Designing a small helical binder for CspA

The surface that this binder covered on CspA, a bacterial cold shock-like protein, was a patch of beta strands with exposed aromatic rings, bordered by loops carrying lysines and aspartates.

The target sequence: MAQGTVKWFNDAKGFGFIEPEGGGDDVFAHFSAVQMEGFRTLKQGGRVSYELVQGPKGSLAQNIRPVGDGSGAETAAAESTTAAG

The starting binder, 93 residues long: SNIENMSKEELIELLVDMFVAFVDAIGKTTSPKEKREFEEKKYDVFGLLMEIGQSENPNLRRARRMVKRTHREVLRIARKHLKYFKDYLPALQ

Folding the sequences together gives this model.
């Protein structure tokens, strides 16, 4: 299990990137890999734990879960991230 | 026009749509030949997604050209295998 911080997450399309704790290339996150009920989203700046899947073209996260009590990815009905161009 | 005018974010969104479609098709097929075909294309799409998505300022002309070629190949496979891809085609076209 690895930990990291959500760099950004596109709520409308259900994907984003995680900055791994300790550095390295960003890790791709898709909402299908988020382990929570209801509205599957990740909050920018939230801390997460995840299973790192490394491949020749990059890494992705599976079994993504929020970490800690004070700040993390939460299900938010009104919270949204703008998809900036 | 389509890909030739896409922003970085629009290219990423299209690549994610293609990636998800192949992940789903891989999970549905029981044919080893189809699975290998779908996985090869999934990895091509993922490679572009990571390259473009991790770059703060990608060369958009090159990115659009690479995505356009991959998109054409994706559509060819998706149309050949409609039973797995029909629900995804509106987002991909």
């Amino acid at each position: 299990m690895a930990q990291g911080t959500v760099k950004w997450f596109n709520d409308a399309k259900g994907f984003g990137f995680i900055e791994p704790e300790g550095g390295g290339d960003d890790v791709f996150a898709h909402f299908s890999a988020v382990q929570m009920e209801g509205f599957r989203t990740l909050k920018q700046g939230g801390r997460v734990s995840y299973e790192l899947v490394q491949g020749p073209k990059g890494s992705l996260a599976q079994n993504i879960r929020p970490v800690g009590d004070g700040s993390g990815a939460e299900t938010a009905a009104a919270e949204s991230t703008t998809a900036a161009g | 026009s389509n890909i030739e005018n896409m922003s970085k974010e629009e290219l990423i969104e299209l690549l994610v749509d293609m990636f998800v479609a192949f992940v789903d098709a891989i999970g549905k097929t029981t044919s080893p030949k189809e699975k290998r075909e779908f996985e090869e294309k999934k990895y091509d799409v993922f490679g572009l997604l990571m390259e473009i998505g991790q770059s703060e300022n990608p060369n958009l002309r090159r990115a659009r050209r690479m995505v356009k070629r991959t998109h054409r190949e994706v559509l060819r496979i998706a149309r050949k295998h409609l039973k797995y891809f029909k629900d995804y085609l509106p987002a991909l076209q």

Two binder helices lay across the patch. The first covered the target's K13, F15, F28 and H30, while the second reached F17, D26, F28 and the stretch from K57 to L60. In each round, a script changed the best binder so far, called the current lead. All structures and effects on binding here were computed, so they are plausible estimates rather than measurements.

1. Carrying I to Y at position 12 and E to Q at position 13, the binder was predicted to bind less well than the starting design, which remained the current lead. These first-helix residues had both rested against the target's F15, with E13 also touching its K13. The variant could not be placed reliably on the target, so its contacts offered no explanation, and neither change could be singled out.

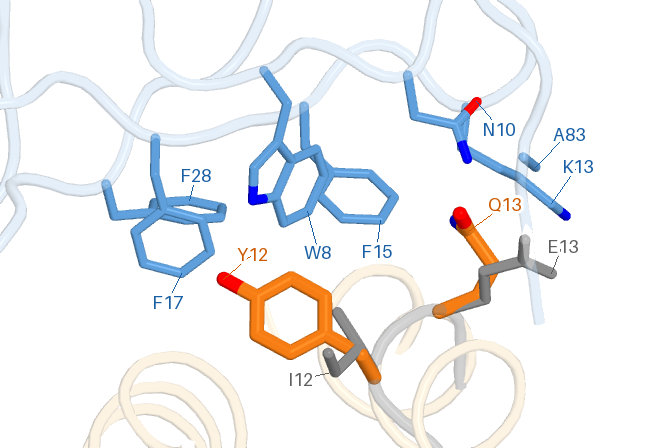
I to Y at position 12 and E to Q at position 13, overlaid on the earlier pose near target K13 and F15, with old side chains in gray, new ones in orange and target residues in blue. Each close-up shows one of several predicted models, with close polar atoms joined by dashes; the text goes by what most predictions agree on, which may be fewer bonds.

2. With F to W at position 19, the modelled binder appeared to bind far more tightly, and it became the current lead. On the first helix, phenylalanine had touched only the target's F28, whereas tryptophan also reached H30 and L60. The larger ring system probably helped by covering more of this aromatic and hydrophobic surface. Elsewhere, the binder's Q54 settled against the target's D26.

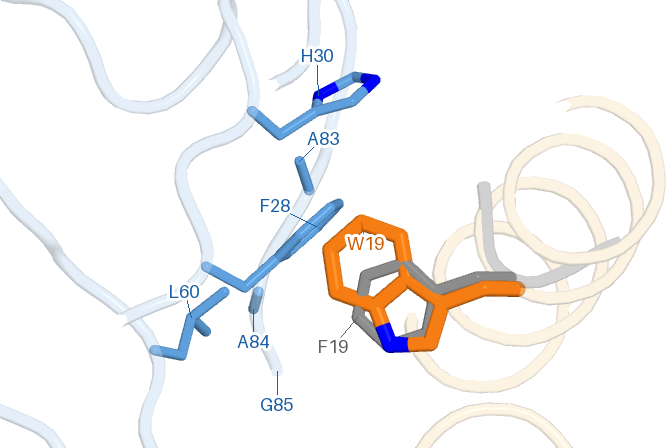
F to W at position 19, with target F28, H30 and L60.

3. According to the prediction, E to M at position 9 together with Y to Q at position 43 likely enhanced binding, and both were carried forward. On the first helix, E9 had made no lasting contact, but methionine lay against the target's W8 and F15. On the second, Y43 had leaned on the target's K57, while glutamine only grazed P56 and K57. A flexible nonpolar chain suits aromatic rings, making M9 a plausible contributor, but neither change was tested alone.

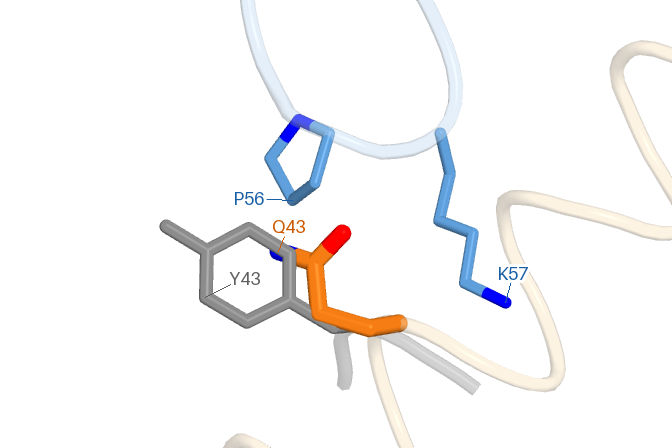
Y to Q at position 43, with target P56 and K57.

4. Predicted binding strength with W to S at position 19 and Q to W at position 43 was far lower than for the current lead. Serine hydrogen-bonded to the target's H30 but gave up tryptophan's packing against F28, H30, A33 and L60. The new W43 met the target's V53 and L60 instead of brushing P56 and K57. The whole binder shifted, gaining some contacts while its M9 left the target's W8 and its E13 left N10 and F15. Either change could have driven that movement, and neither was kept.

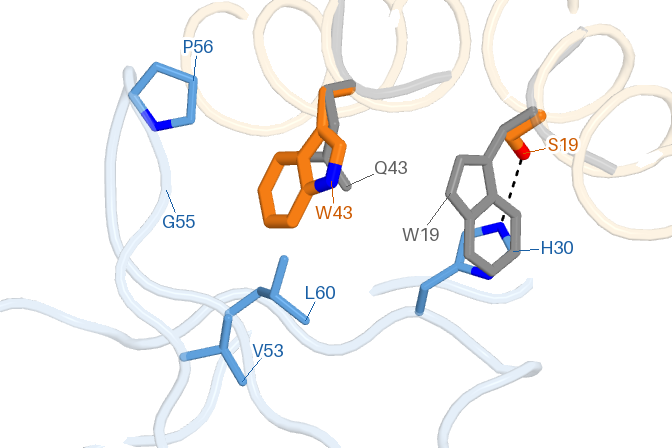
W to S at position 19 and Q to W at position 43, with the old binder overlaid on the new pose near target H30, V53 and L60.

5. Carrying G to Q at position 47, the binder showed impaired binding in the prediction, so glycine stayed. This second-helix position had only skimmed the target's K57, and glutamine both pressed against that lysine and hydrogen-bonded to it. The added contacts did not explain the decline, although holding two flexible side chains still can cost more than an exposed hydrogen bond returns.

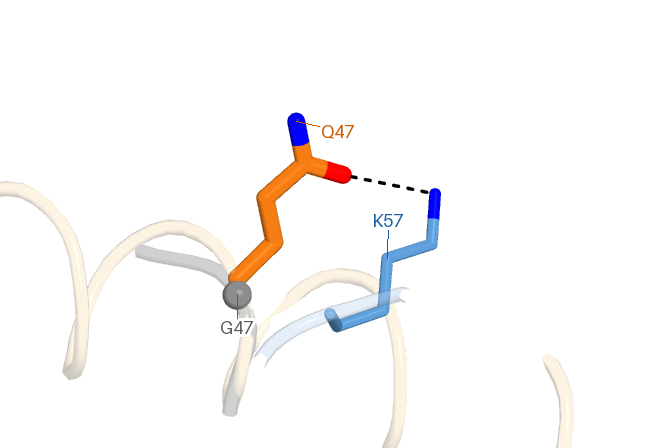
G to Q at position 47, beside target K57.

6. With F to Y at position 46, the binder was expected to bind far less tightly than the current lead. From the second helix, phenylalanine had nestled against the target's F28, K57, G58 and L60. Tyrosine lost L60 and hydrogen-bonded to the backbone of S59, while the binder's Q54 stopped packing against the target's D26. Accommodating the hydroxyl may have displaced a closely fitted ring.

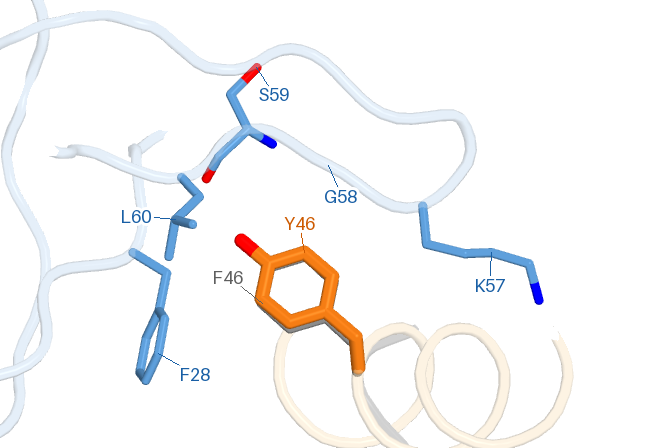
F to Y at position 46, among target F28, K57, G58, S59 and L60.

7. By the computed result, W to A at position 19 likely diminished binding by a large margin. Tryptophan had spanned the target's F28, H30, A33 and L60, an area that alanine's methyl group could not cover. No dependable bound arrangement emerged, but this isolated change supported the idea that W19 anchored the interface.

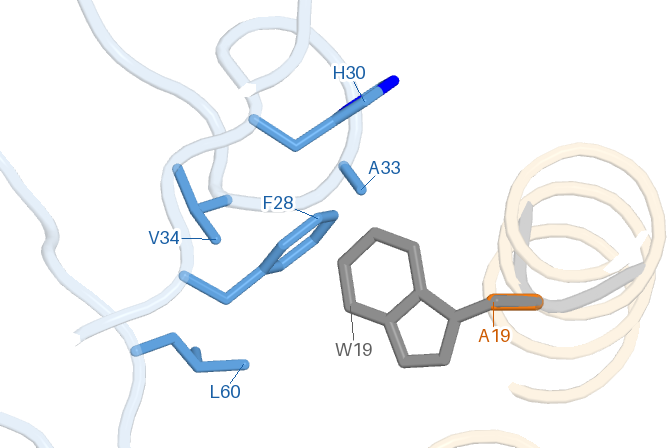
W to A at position 19, overlaid on the earlier pose near target F28, H30, A33 and L60.

8. Computed binding strength with M to L at position 9 and Q to E at position 43 seemed lower than for the current lead. Leucine did not maintain methionine's contacts with the target's W8 and F15, perhaps because it was shorter and branched. Glutamate only brushed the target's K57, much as glutamine had, and formed no salt bridge despite the opposite charges. The binder's Q54 also lost its packing against the target's D26. The two changes' effects could not be separated.

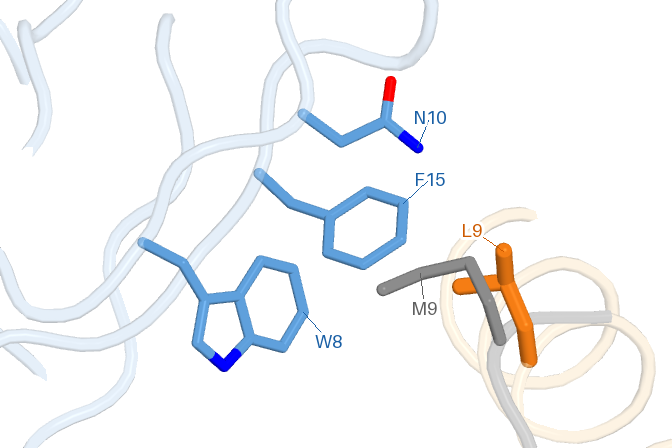
M to L at position 9, near target W8, N10 and F15.

9. Carrying F to M at position 46, the binder fell behind the current lead in predicted binding. Methionine kept the target's K57 but lost F28, G58 and L60, and the binder's nearby M50 also came away from F28 and G58. New contacts, including a salt bridge from binder D44 to target K57, apparently could not replace a flat ring that filled the site and perhaps supported its neighbour.

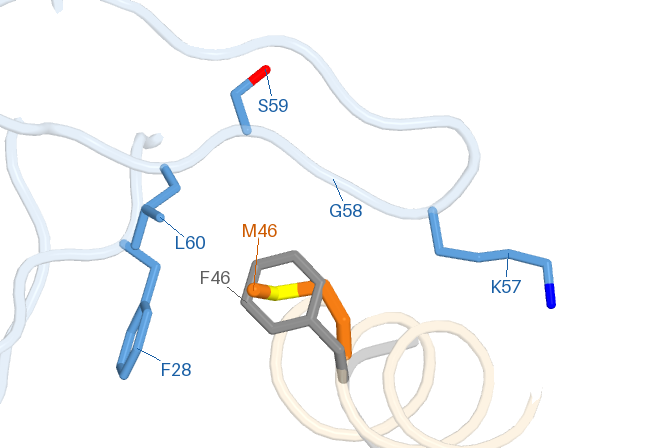
F to M at position 46, among target F28, K57, G58 and L60.

10. With W to Y at position 19 and L to W at position 49, the binder appeared to hold the target far less tightly in the prediction. Both original residues had touched the target's F28, L49 from the second helix, and W19 had also reached H30, A33 and L60. The variant's placement was too uncertain to interpret. Lost coverage at 19 and crowding at 49 were both possible causes.

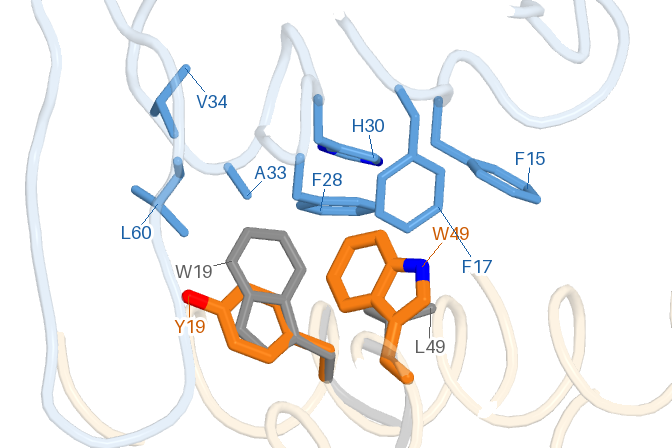
W to Y at position 19 and L to W at position 49, overlaid on the earlier pose near target F15, F17, F28, H30 and L60.

11. Going by the prediction, V to T at position 20 likely had little effect on binding, and the current lead kept valine. This first-helix residue had rested on the target's H30, which the similarly sized but more polar threonine only grazed. That contact therefore seemed to contribute little.

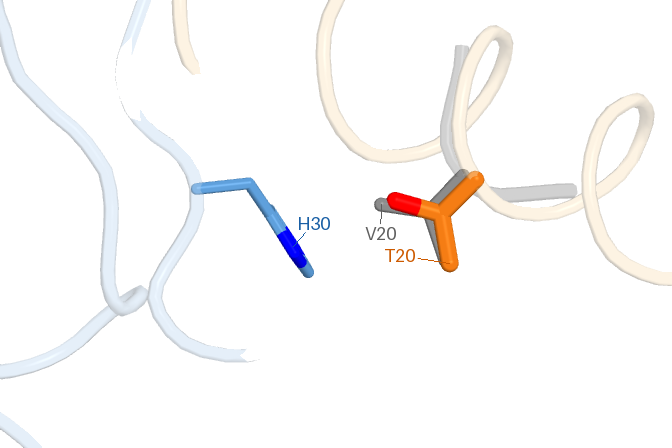
V to T at position 20, beside target H30.

12. Modelled binding strength for D to Y at position 17 was lower than for the current lead. The first-helix aspartate had formed a salt bridge with the target's K13, while uncharged tyrosine found no stable partner. Among other adjustments, the binder's E13 lost its hydrogen bond to the target's N10. Losing these polar links probably accounted for some of the decline.

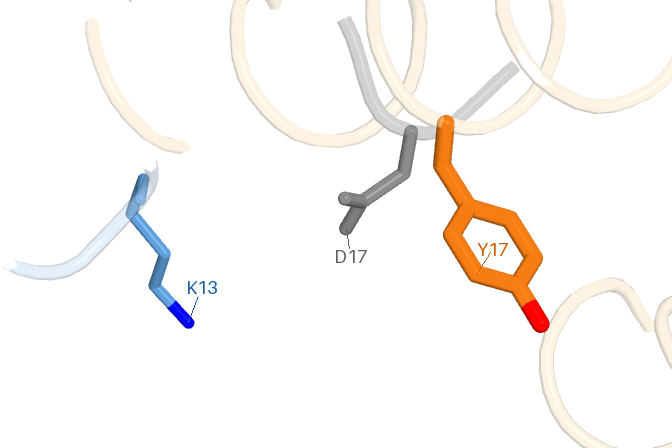
D to Y at position 17, near target K13.

13. Carrying P to E at position 32 and Q to R at position 54, the binder was essentially unchanged in predicted binding, and neither second-helix change was kept. Position 32 made no consistent target contact either way. Arginine retained glutamine's packing against the target's F17 and D26, but replaced the hydrogen bond to the D26 backbone with packing and a salt bridge at D25. This may have been an even trade.

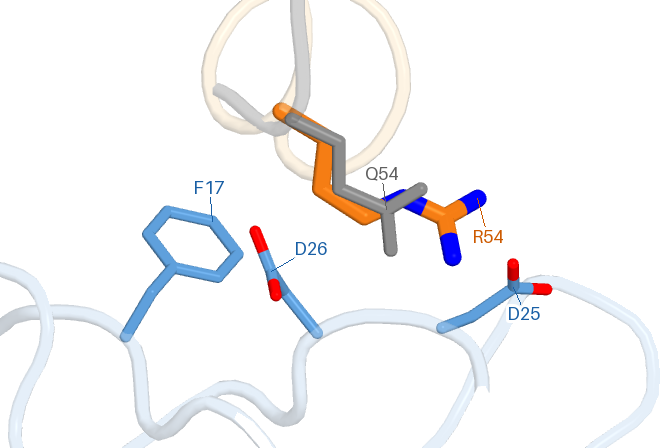
Q to R at position 54, with target F17, D25 and D26.

14. With D to L at position 17, the binder was predicted to bind less tightly than the current lead. Leucine made no lasting contact, and both the salt bridge to target K13 and the hydrogen bond from binder E13 to target N10 disappeared again. Two differently shaped neutral replacements had now fared alike, suggesting that the negative charge mattered.

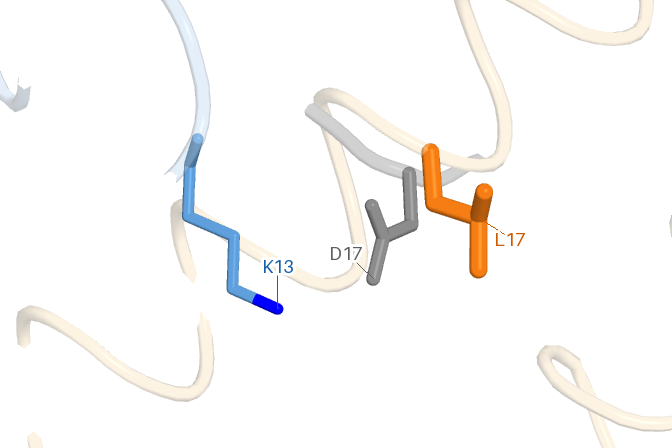
D to L at position 17, near target K13.

15. The calculation indicated that I to L at position 12 likely enhanced binding, and this variant became the current lead. Both isomers sat against the target's W8 and F15. Around them, binder M9 gained contact with target N10 and binder D17 packed against target K13, while binder V20 left target H30. Moving the side chain's branch farther from the backbone may have seated the helix better, and leucine also generally favors helices more than isoleucine does.

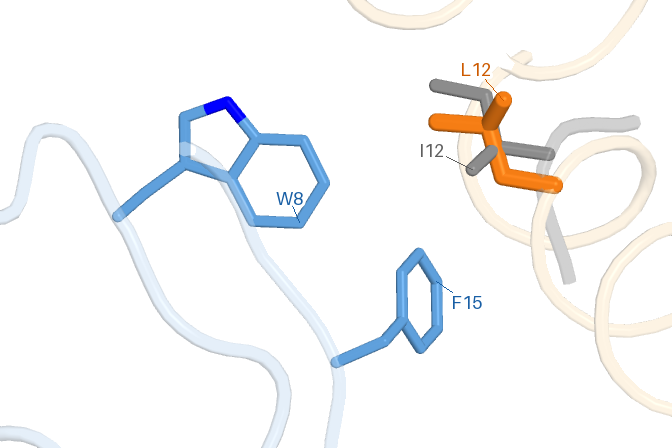
I to L at position 12, with target W8 and F15.

16. Expected binding strength for E to L at position 13 was below that of the current lead. Leucine preserved the packing against the target's K13 and F15 but could not make glutamate's hydrogen bond to N10. The contacts just gained by the binder's M9 and D17 also vanished, although its F46 touched the target's L60. Glutamate's polar tip seemed to supply something that packing alone did not.

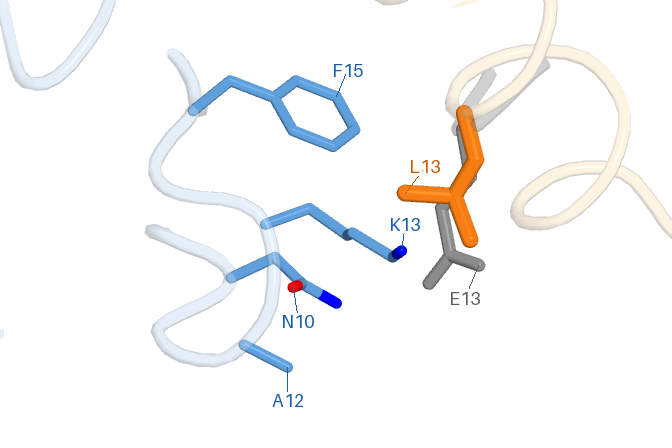
E to L at position 13, with target N10, K13 and F15.

17. Carrying P to L at position 58, the binder roughly matched the current lead in computed binding, so proline stayed. Neither residue in this binder loop made sustained contact with the target, which probably explained the tolerance. An added contact between binder F46 and target L60 brought no evident benefit.

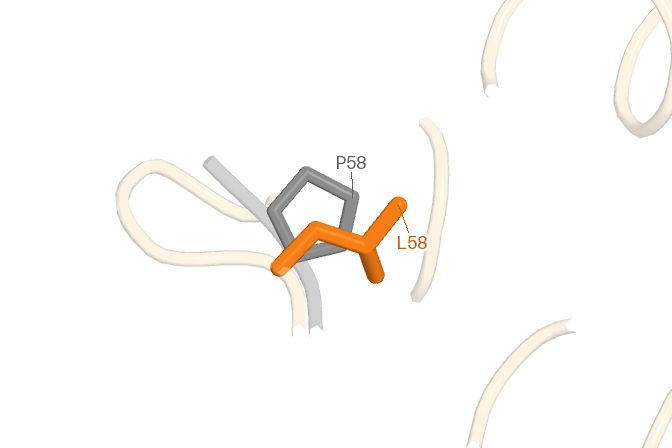
P to L at position 58, with no target residue close enough to be drawn.

18. With M to Y at position 50, the modelled binder appeared to bind about as tightly as before, and methionine was retained. It had lain against the target's F17, F28 and G58 from the second helix. Tyrosine exchanged F28 for D26 and S59 and hydrogen-bonded to the D26 backbone. Meanwhile, the binder's Q54 lost its own bond and packing there, so gains and losses may have cancelled.

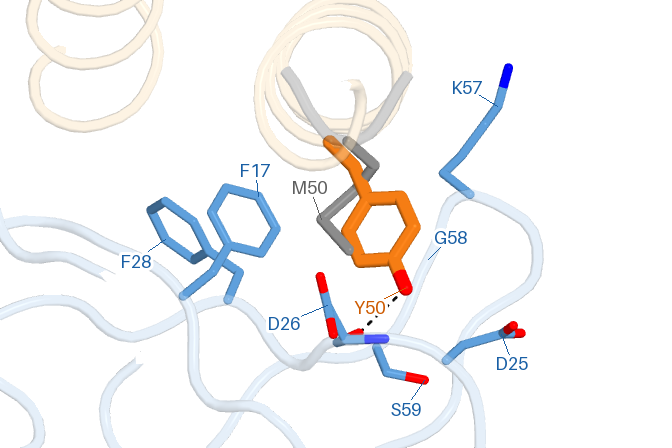
M to Y at position 50, among target F17, D26, F28, G58 and S59.

19. From what the prediction showed, L to F at position 12 likely diminished binding greatly, and leucine stayed. Phenylalanine kept the target's F15 but left W8 for F17 and F28. Binder M9 moved from target N10 to F15, binder E13 lost its hydrogen bond to N10, and binder D17 stopped packing against target K13. The bulkier ring seemed to unsettle the first helix, consistent with the decline when tyrosine was one of the changes in round 1.

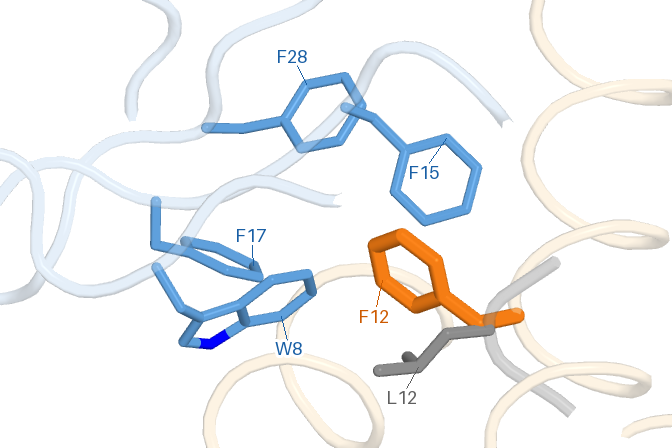
L to F at position 12, among target W8, F15, F17 and F28.

The best design overall came from round 15 and was predicted to bind far better than the start, with a confidently modelled interface. It carried E to M at position 9, I to L at position 12, F to W at position 19 and Y to Q at position 43.

Its sequence: SNIENMSKMELLELLVDMWVAFVDAIGKTTSPKEKREFEEKKQDVFGLLMEIGQSENPNLRRARRMVKRTHREVLRIARKHLKYFKDYLPALQ

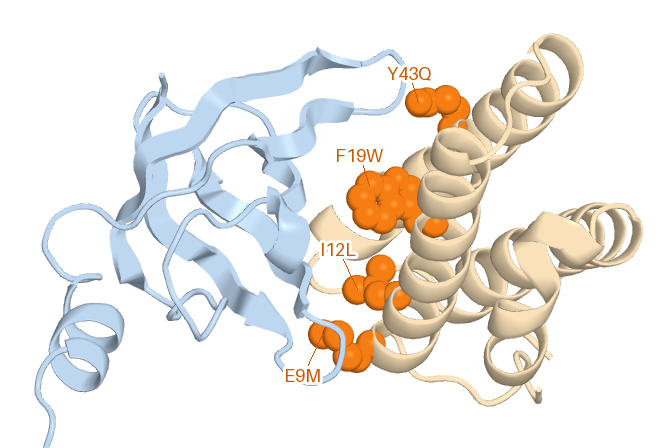
The final complex, with the target in pale blue, the binder in pale orange and side chains that differ from the start as orange spheres.

For this target, the predictions favored closely fitted nonpolar side chains over the aromatic patch. The clearest preferences were tryptophan at binder position 19, over the target's F28 and H30, and phenylalanine at 46, against F28, K57 and G58. Leucine suited position 12, beside the target's W8 and F15. Methionine at 9 also looked useful, though it was only tested alongside other changes. The binder's V16, L49 and M50 completed the cover around the target's F28.

At the rim, the predictions favored glutamate at binder position 13 and aspartate at 17, paired with the target's N10 and K13, while positions 20, 50 and 54 tolerated the alternatives tried. They argued against a small residue at 19, an aromatic ring at 12, tyrosine or methionine at 46, glutamine in place of glycine at 47, and hydrophobic replacements for the acidic residues at 13 and 17.